# Interface edits in a nanobody designed against a Branchiibius polyketide cyclase

The starting design was a 113-residue nanobody (VHH), modelled against helical and loop residues of a polyketide cyclase from Branchiibius.

Target sequence: MRRQVAVRGDAPLEVAWHRYVDLDAWPDWSPQIRGVLCDQRTLAPGLRGTVQGLLGVGVPFEVLSVDTAARQWVWRASLLGSAVEMTHLLRTDGDQTVATLIAEGPAIVVLPYLPLATVALGRLTRA

Starting design: DVQLVESGGGLVQPGGSLRLSCAASESISNIIMLAWYRQGPGEQRELVAVIFKGGNTYYADSVKGRFTISRDNAKNMVYLLMSNLRPEDTAVYYCNRGLWGPWGQGTQVTVSS

Predicted starting complex, target first:
């Protein structure tokens, strides 16, 4: 299953981008994340780690690509034993920034994830 | 968890200058993004200025050319130098990591003749 959500907000594009790049910031804009276990704190291709969810649930992940010029990055997470691939894009639209998420994986994982992602992207793009 | 404490606010005449300070409880040298926000009476909180680890800056259109953000990693300080102040700059000013919370108490700036 492949689904897409887009959220717009007033954050400058560079501010929103650095919220993705700084793994220490993920718990502050993504409320389902308590922390990130990873040897590096800056987003990079090939980076592997574990997202610490609520109640101590760990979600392993791998960053597949980071294209700073295109303001795009791709990562894969293992949720409920299933891989979900997530593509993040940022673009400007007038004075606003549009954050797009494309999620691909089993429907049982993708469909419940979309509302959570919409809330997180709202915080990511909020000035 | 880095704590940021704002200070340096006060009452100032239109056209005047003021420097706000933001003291960090820990080293800021590895913090990617530091920002000043403000909230005027009856208004929503708005982003004023950002400084990135590499030294790049962003300013809201309403303050460009009048405000300067800077960081001193050795002193763990962030500054906002405000020049040519106007009554519409009256607000509580907040220092933060470019995120929507947690918020400190802020520092009040009042521009009044």
């Amino acid at each position: 299953m492949r689904r897409q959500v887009a959220v717009r907000g007033d954050a400058p594009l560079e501010v929103a981008w650095h919220r993705y790049v700084d793994l220490d910031a993920w718990p502050d804009w993504s409320p389902q994340i308590r922390g990130v276990l990873c040897d590096q704190r800056t987003l990079a291709p090939g980076l592997r780690g574990t997202v610490q969810g609520l109640l101590g649930v760990g979600v392993p992940f791998e960053v597949l690509s980071v294209d700073t010029a295109a303001r795009q990055w791709v990562w894969r997470a293992s949720l409920l034993g299933s891989a979900v691939e997530m593509t993040h894009l940022l673009r400007t639209d007038g004075d606003q920034t549009v954050a797009t998420l494309i999620a691909e994986g089993p429907a049982i994982v993708v469909l419940p994830y979309l509302p959570l992602a919409t809330v997180a992207l709202g915080r990511l793009t909020r000035a | 968890d880095v704590q940021l404490v704002e200070s340096g606010g006060g009452l100032v005449q239109p056209g005047g200058s003021l420097r706000l300070s933001c003291a960090a409880s820990e080293s800021i040298s590895n913090i990617i993004m530091l920002a000043w926000y403000r909230q005027g009476p009856g208004e929503q909180r708005e982003l004023v200025a950002v400084i990135f680890k590499g030294g790049n800056t962003y300013y809201a259109d309403s303050v460009k050319g009048r405000f300067t953000i800077s960081r001193d990693n050795a002193k763990n300080m962030v500054y906002l130098l405000m020049s040519n102040l106007r009554p519409e700059d009256t607000a509580v000013y907040y220092c933060n990591r470019g995120l929507w919370g947690p918020w400190g108490q802020g520092t009040q700036v009042t521009v009044s003749s």

Numbering is sequential along each chain and follows no antibody scheme. All structures and binding outcomes were predicted by computer, and none was measured.

The binder's Ile32 and Met33 (CDR1) and Phe52 (CDR2) gathered around target His18. In CDR3, Arg97 formed a salt bridge with target Asp22, while Gly98 and Leu99 met target Arg19. The binder's Tyr37 and Trp100 reached the target's terminal Ala127, and its Leu47 and Tyr58 rested on target Pro12. Each variant was made from the best design so far, called the working design, and compared with it.

## p.Val50Pro

Val50 in CDR2, which only grazed target Val15, became proline. The variant scored below the working design and was set aside. It could not be placed reliably on the target, possibly because proline removes a backbone hydrogen-bond donor and distorts the local structure.

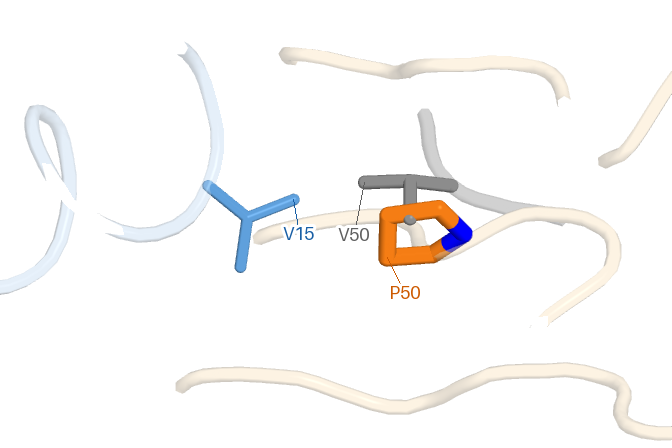
The p.Val50Pro edit beside target Val15, with the old side chain gray, the new one orange and the target blue. In every panel, a dashed line is a polar contact in that particular model; the text goes by what most predictions agree on, which may be fewer bonds.

## p.Leu99Tyr

Tyrosine replaced Leu99 in CDR3, which lay against target Arg19, Ala25 and Asp28. The modelled interface improved, and the edit was kept. Tyr99 contacted target Asp22, Asp24, Ala25 and Asp28 and hydrogen-bonded to Asp22. A ring bearing a hydroxyl probably suited this acidic patch better than leucine did.

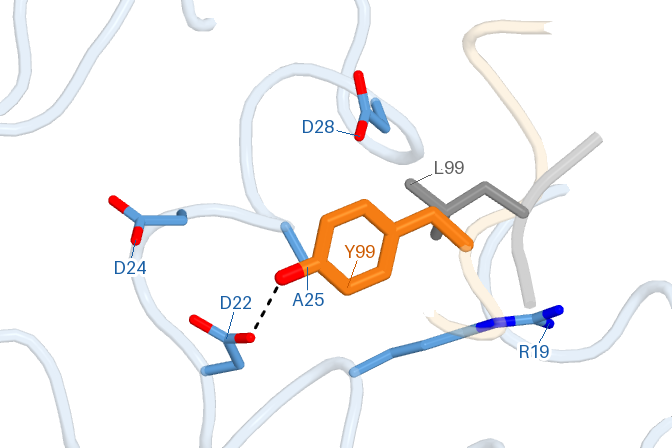
The p.Leu99Tyr edit among target Arg19, Asp22, Asp24, Ala25 and Asp28.

## p.Tyr58Ile and p.Tyr99Met

Tyr58 in CDR2, resting on target Pro12, became isoleucine, while Tyr99, hydrogen-bonded to target Asp22, became methionine. Predicted affinity was far lower, so both tyrosines stayed. No dependable binding geometry emerged, and the loss could not be assigned to either edit alone.

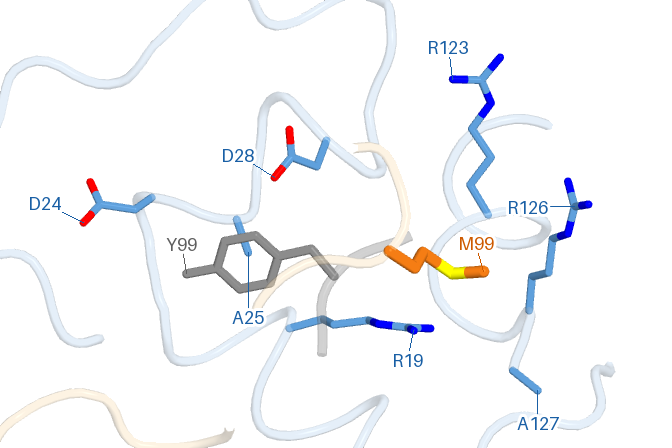
The p.Tyr99Met edit, overlaid on the earlier pose, near target Arg19, Asp24, Ala25 and Asp28.

## p.Val50Trp

The binder's Val50, now packed against target Val15, was changed to tryptophan. This variant came out far behind in the prediction and was dropped. Its placement was uncertain, but the large indole may not have fitted the space that valine occupied.

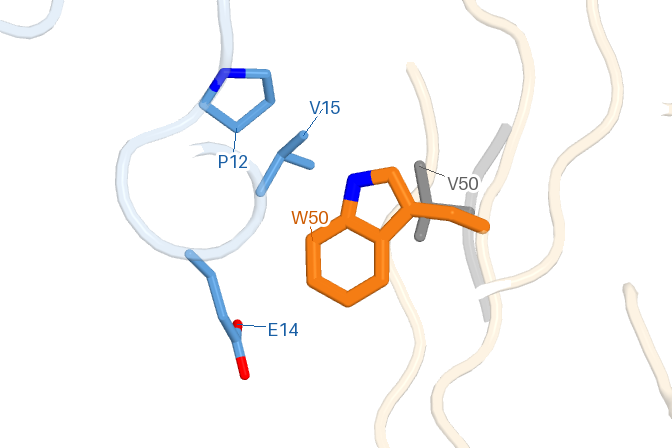
The p.Val50Trp edit with target Pro12, Glu14 and Val15.

## p.Phe52Tyr and p.Arg97Lys

Tyrosine replaced binder Phe52, which touched target Glu14 and His18, and lysine replaced binder Arg97, the salt-bridge partner of target Asp22. The modelled interface deteriorated sharply, and neither edit was kept. Tyr52 retained both contacts, but Lys97 found no steady partner and binder Val50 left target Val15. The lost salt bridge was a plausible cause, although the edits were not tested separately.

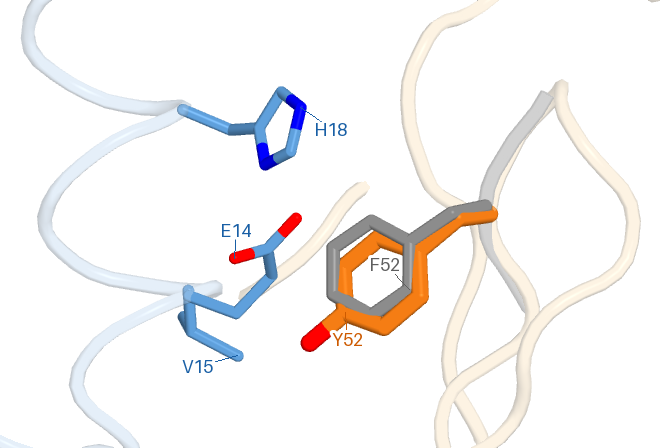
The p.Phe52Tyr edit beside target Glu14, Val15 and His18.

## p.Trp100Arg

Trp100 in CDR3, which leaned on target Arg126, became arginine. Predicted affinity was higher, making this the working design. Arg100 packed against target Arg126 and Ala127 and hydrogen-bonded to the Ala127 backbone. The reach of this flexible hydrogen-bond donor apparently outweighed the cost of a like charge near Arg126.

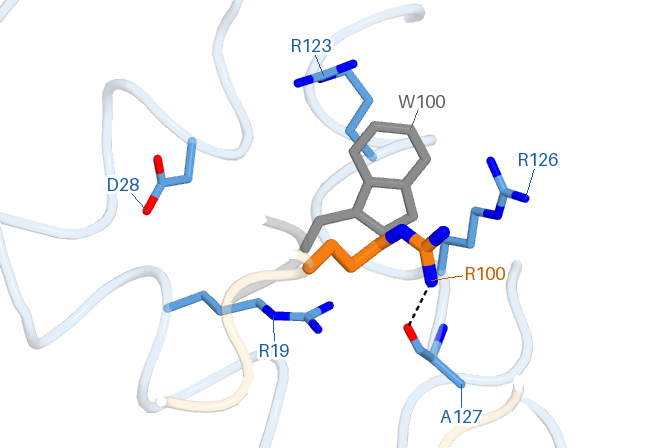
The p.Trp100Arg edit with target Arg19, Asp28, Arg123, Arg126 and Ala127.

## p.Arg100Phe

Phenylalanine took the place of binder Arg100, which contacted target Arg126 and Ala127. The variant scored far below the working design and was discarded. Phe100 lay on target Asp28 and Trp29 instead, while binder Met33 lost target His18 and binder Tyr37 lost its hydrogen bond to target Arg19. A ring with no donor presumably could not hold the target's terminus.

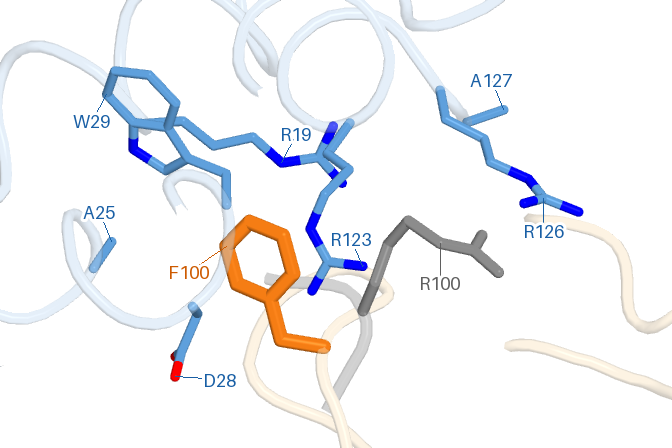
The p.Arg100Phe edit near target Asp28, Trp29, Arg126 and Ala127.

## p.Val50Thr and p.Gly101Tyr

Binder Val50, against target Val15, became threonine, and Gly101 in CDR3, which brushed target Asp28, became tyrosine. The pair came out far behind in the prediction and was not retained. Both new residues only skimmed those same partners. Binder Arg100 gained contact with target Asp28, but Met33 lost target His18, and Tyr37 and Tyr99 lost their hydrogen bonds to target Arg19 and Asp22, respectively. Either edit could have caused this wider disturbance.

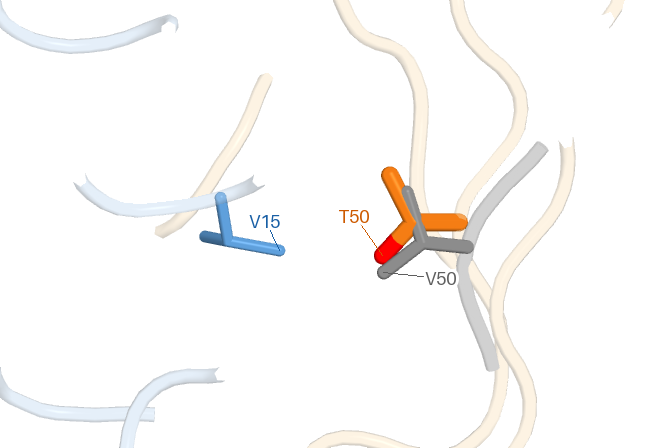
The p.Val50Thr edit next to target Val15.

## p.Gly98Leu

Gly98 in CDR3, whose backbone hydrogen-bonded to target Arg19, was replaced by leucine. Predicted affinity was much lower, and glycine stayed. The model gave no trustworthy complex. The loop may need glycine's small size or backbone freedom to approach Arg19.

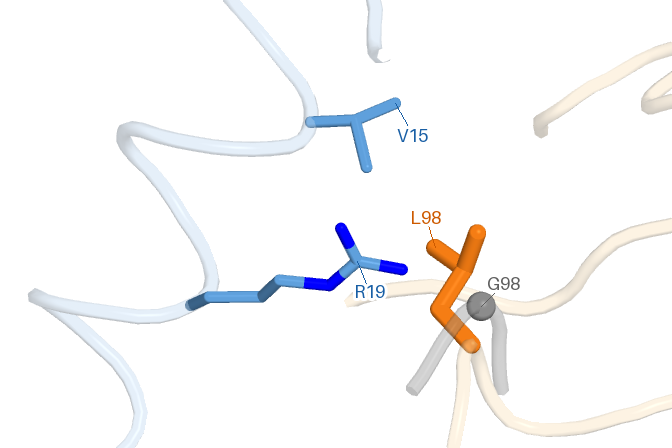
The p.Gly98Leu edit with target Val15 and Arg19.

## p.Arg100Glu

Glutamate reversed the charge of binder Arg100, which sat beside target Arg126 and bonded to the Ala127 backbone. The modelled interface deteriorated greatly, so arginine remained. Glu100 formed a salt bridge with target Arg126 but lost Ala127. Pairing with one opposite charge evidently did not make up for arginine's reach and ability to donate hydrogen bonds.

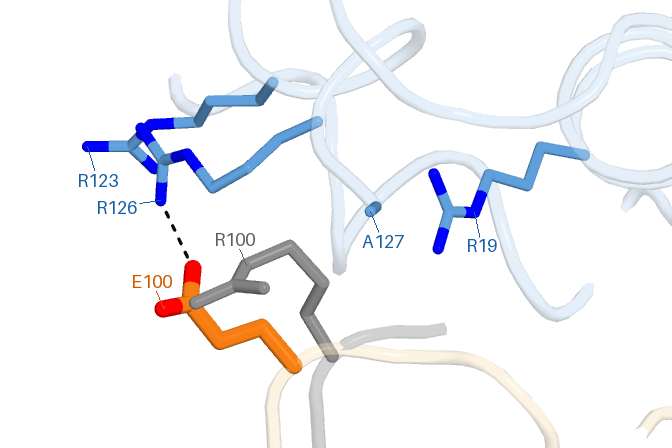
The p.Arg100Glu edit among target Arg19, Arg123, Arg126 and Ala127.

## p.Phe52Leu

Binder Phe52, then covering target Glu14, Val15 and His18, became leucine. This variant scored below the working design and was dropped. Leu52 kept Glu14 and His18 but missed Val15. Binder Tyr37 and Arg100 also stopped packing against target Ala127, as did Leu47 against target Pro12, suggesting that the ring helped seat the whole binder.

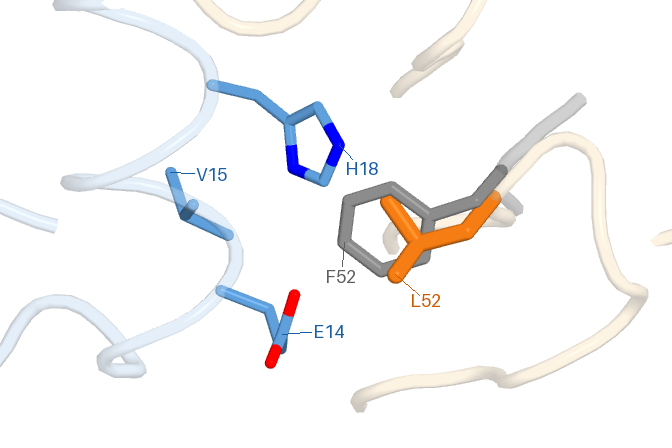
The p.Phe52Leu edit against target Glu14, Val15 and His18.

## p.Phe52Ser

Serine was substituted for the same Phe52, on target Glu14, Val15 and His18. Predicted affinity was far lower, and phenylalanine was retained. No reliable pose was found. A small polar side chain probably gave up the packing that leucine had partly preserved.

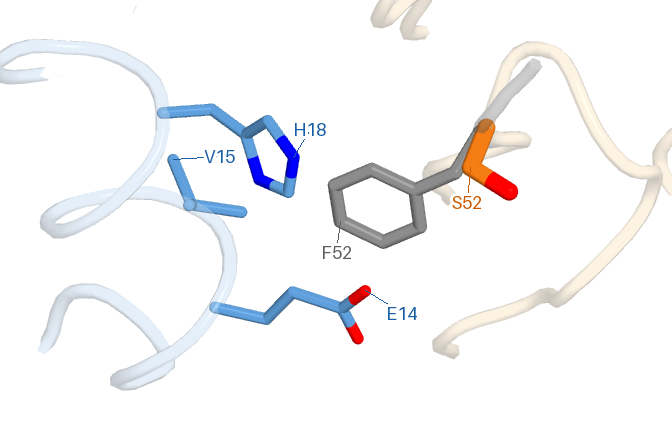
The p.Phe52Ser edit, overlaid on the earlier pose, with target Glu14, Val15 and His18.

## p.Ile32Arg

Ile32 in CDR1, in contact with target His18 and Asp22, became arginine. In the prediction the variant came out far behind, leaving the working design unchanged. Its position on the target was unresolved. Despite the nearby acid, a long charged side chain may have been hard to accommodate.

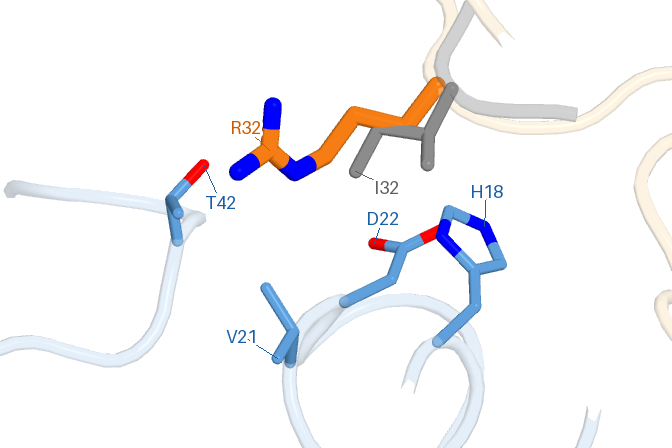
The p.Ile32Arg edit near target His18, Val21, Asp22 and Thr42.

## p.Arg100Gly

Glycine removed the side chain of binder Arg100, which had reached target Arg126 and Ala127. The variant scored below the working design and was not adopted. Gly100 made only glancing contact with target Arg19. The setback was smaller than with phenylalanine or glutamate, suggesting that an unsuitable side chain cost more here than an absent one.

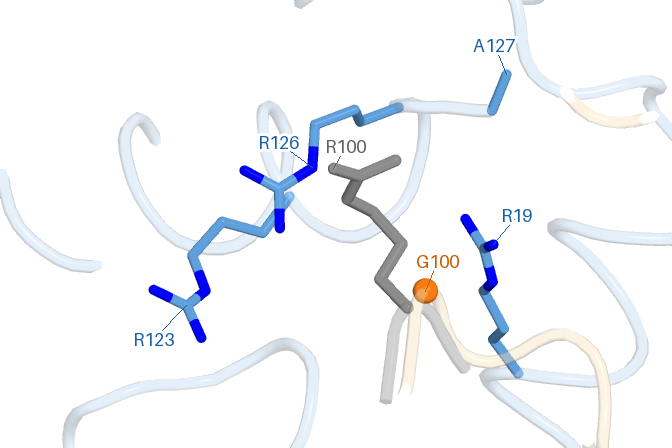
The p.Arg100Gly edit with target Arg19, Arg123, Arg126 and Ala127.

## p.Val50Met

Methionine replaced binder Val50 at its contact with target Val15. The modelled interface deteriorated severely, and valine stayed. No convincing placement emerged. As with tryptophan, the result suggested little room for a longer side chain, even a hydrophobic one.

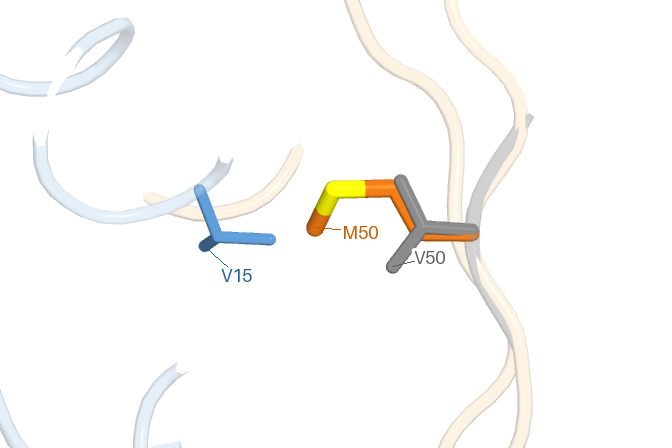
The p.Val50Met edit, overlaid on the earlier pose, beside target Val15.

## p.Gly98Asn and p.Tyr99Ala

Binder Gly98, bonded through its backbone to target Arg19, became asparagine, and Tyr99, on target Asp22, Ala25 and Asp28, became alanine. Predicted affinity was much lower, and the variant was discarded. The complex could not be modelled with confidence. The result resembled that of p.Gly98Leu, consistent with a need for glycine, though this pair did not isolate it.

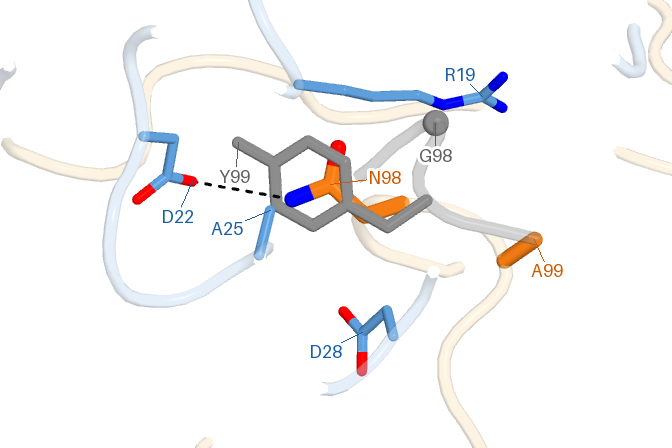
The p.Gly98Asn and p.Tyr99Ala edits with target Arg19, Asp22, Ala25 and Asp28.

## p.Lys53Arg and p.Tyr99Ala

Lys53 in CDR2, which had no steady target contact, became arginine, and binder Tyr99, on target Asp22, Ala25 and Asp28, became alanine. The variant came out ahead in the prediction, and both edits entered the working design.

Arg53 also lacked a stable partner, while Ala99 touched target Arg19. Binder Arg97 gained contact with target Asp24, and Leu47 lost target Pro12. These contacts did not readily explain the gain, and neither edit could be credited alone. Tyr99 was nevertheless dispensable here, which pointed to p.Gly98Asn as the likelier problem in the preceding variant.

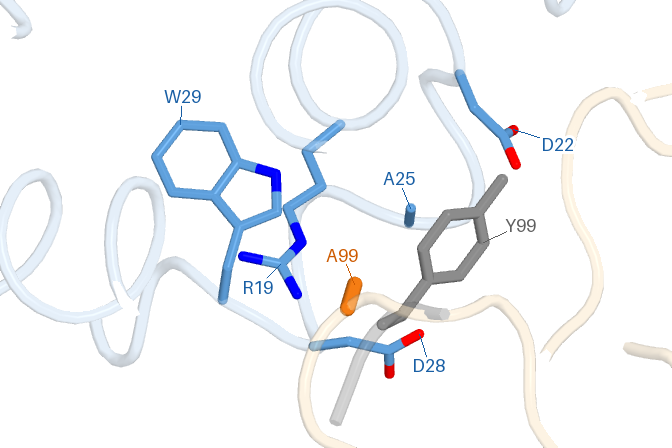
The p.Tyr99Ala edit among target Arg19, Asp22, Ala25, Asp28 and Trp29.

## p.Ile32Pro

Proline replaced binder Ile32, which lay against target His18, Val21 and Asp22. The modelled interface improved, and the edit was carried forward.

The binder shifted its pose. Pro32 made a backbone hydrogen bond to target His18 and packed against Asp22, Asp24 and Ala25. Binder Arg53 now formed a salt bridge with target Asp22 and touched Asp24, while Leu47 traded target Ala127 for Pro12. Hydrogen bonds from binder Tyr37 to target Arg19 and from binder Gln44 to target Arg126 were lost. The compact, rigid proline may have favored a seating that brought Arg53 to the acidic patch.

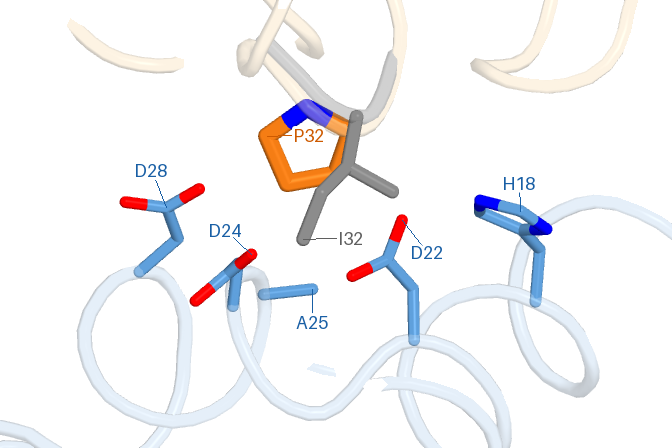
The p.Ile32Pro edit, with the old binder overlaid on the new pose, near target His18, Asp22, Asp24, Ala25 and Asp28.

## The final design

The best design overall carried p.Ile32Pro, p.Lys53Arg, p.Leu99Ala (by way of tyrosine) and p.Trp100Arg. It scored far above the starting design, and its interface was predicted with confidence.

Final design: DVQLVESGGGLVQPGGSLRLSCAASESISNIPMLAWYRQGPGEQRELVAVIFRGGNTYYADSVKGRFTISRDNAKNMVYLLMSNLRPEDTAVYYCNRGARGPWGQGTQVTVSS

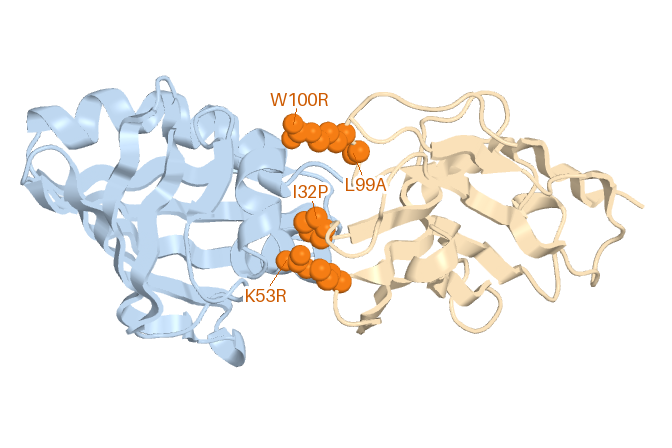
The final complex, with the target pale blue, the binder pale orange and side chains that differ from the start as orange spheres.

## What the predictions favored against this target

The predictions favored arginines facing the target's acidic patch. In the final pose, binder Arg53 formed salt bridges with target Asp22 and Asp24, and Arg97 and Arg100 both paired with target Asp28. Arg100, having left the target's terminus, also hydrogen-bonded to the backbone of target Pro27 and Asp28.

Beside this patch, they favored closely fitted nonpolar packing: binder Met33 and an aromatic Phe52 on target Val15 and His18, Leu47 and Tyr58 on target Pro12, and Tyr37 on target Ala127. Of these, only Phe52 was edited on its own. Compact binder residues were preferred at three other sites: proline at 32, valine at 50 and glycine at 98, whose backbone held target Arg19. Position 99 could be as small as alanine, at least alongside Arg53.

The predictions argued against added bulk at binder positions 50 and 98, proline at 50, smaller side chains at 52, arginine at 32, and phenylalanine, glutamate or glycine at 100. An opposite charge nearby on the target was not enough to make a charged edit favorable, and the modelled benefit appeared to depend on how the rest of the binder was seated.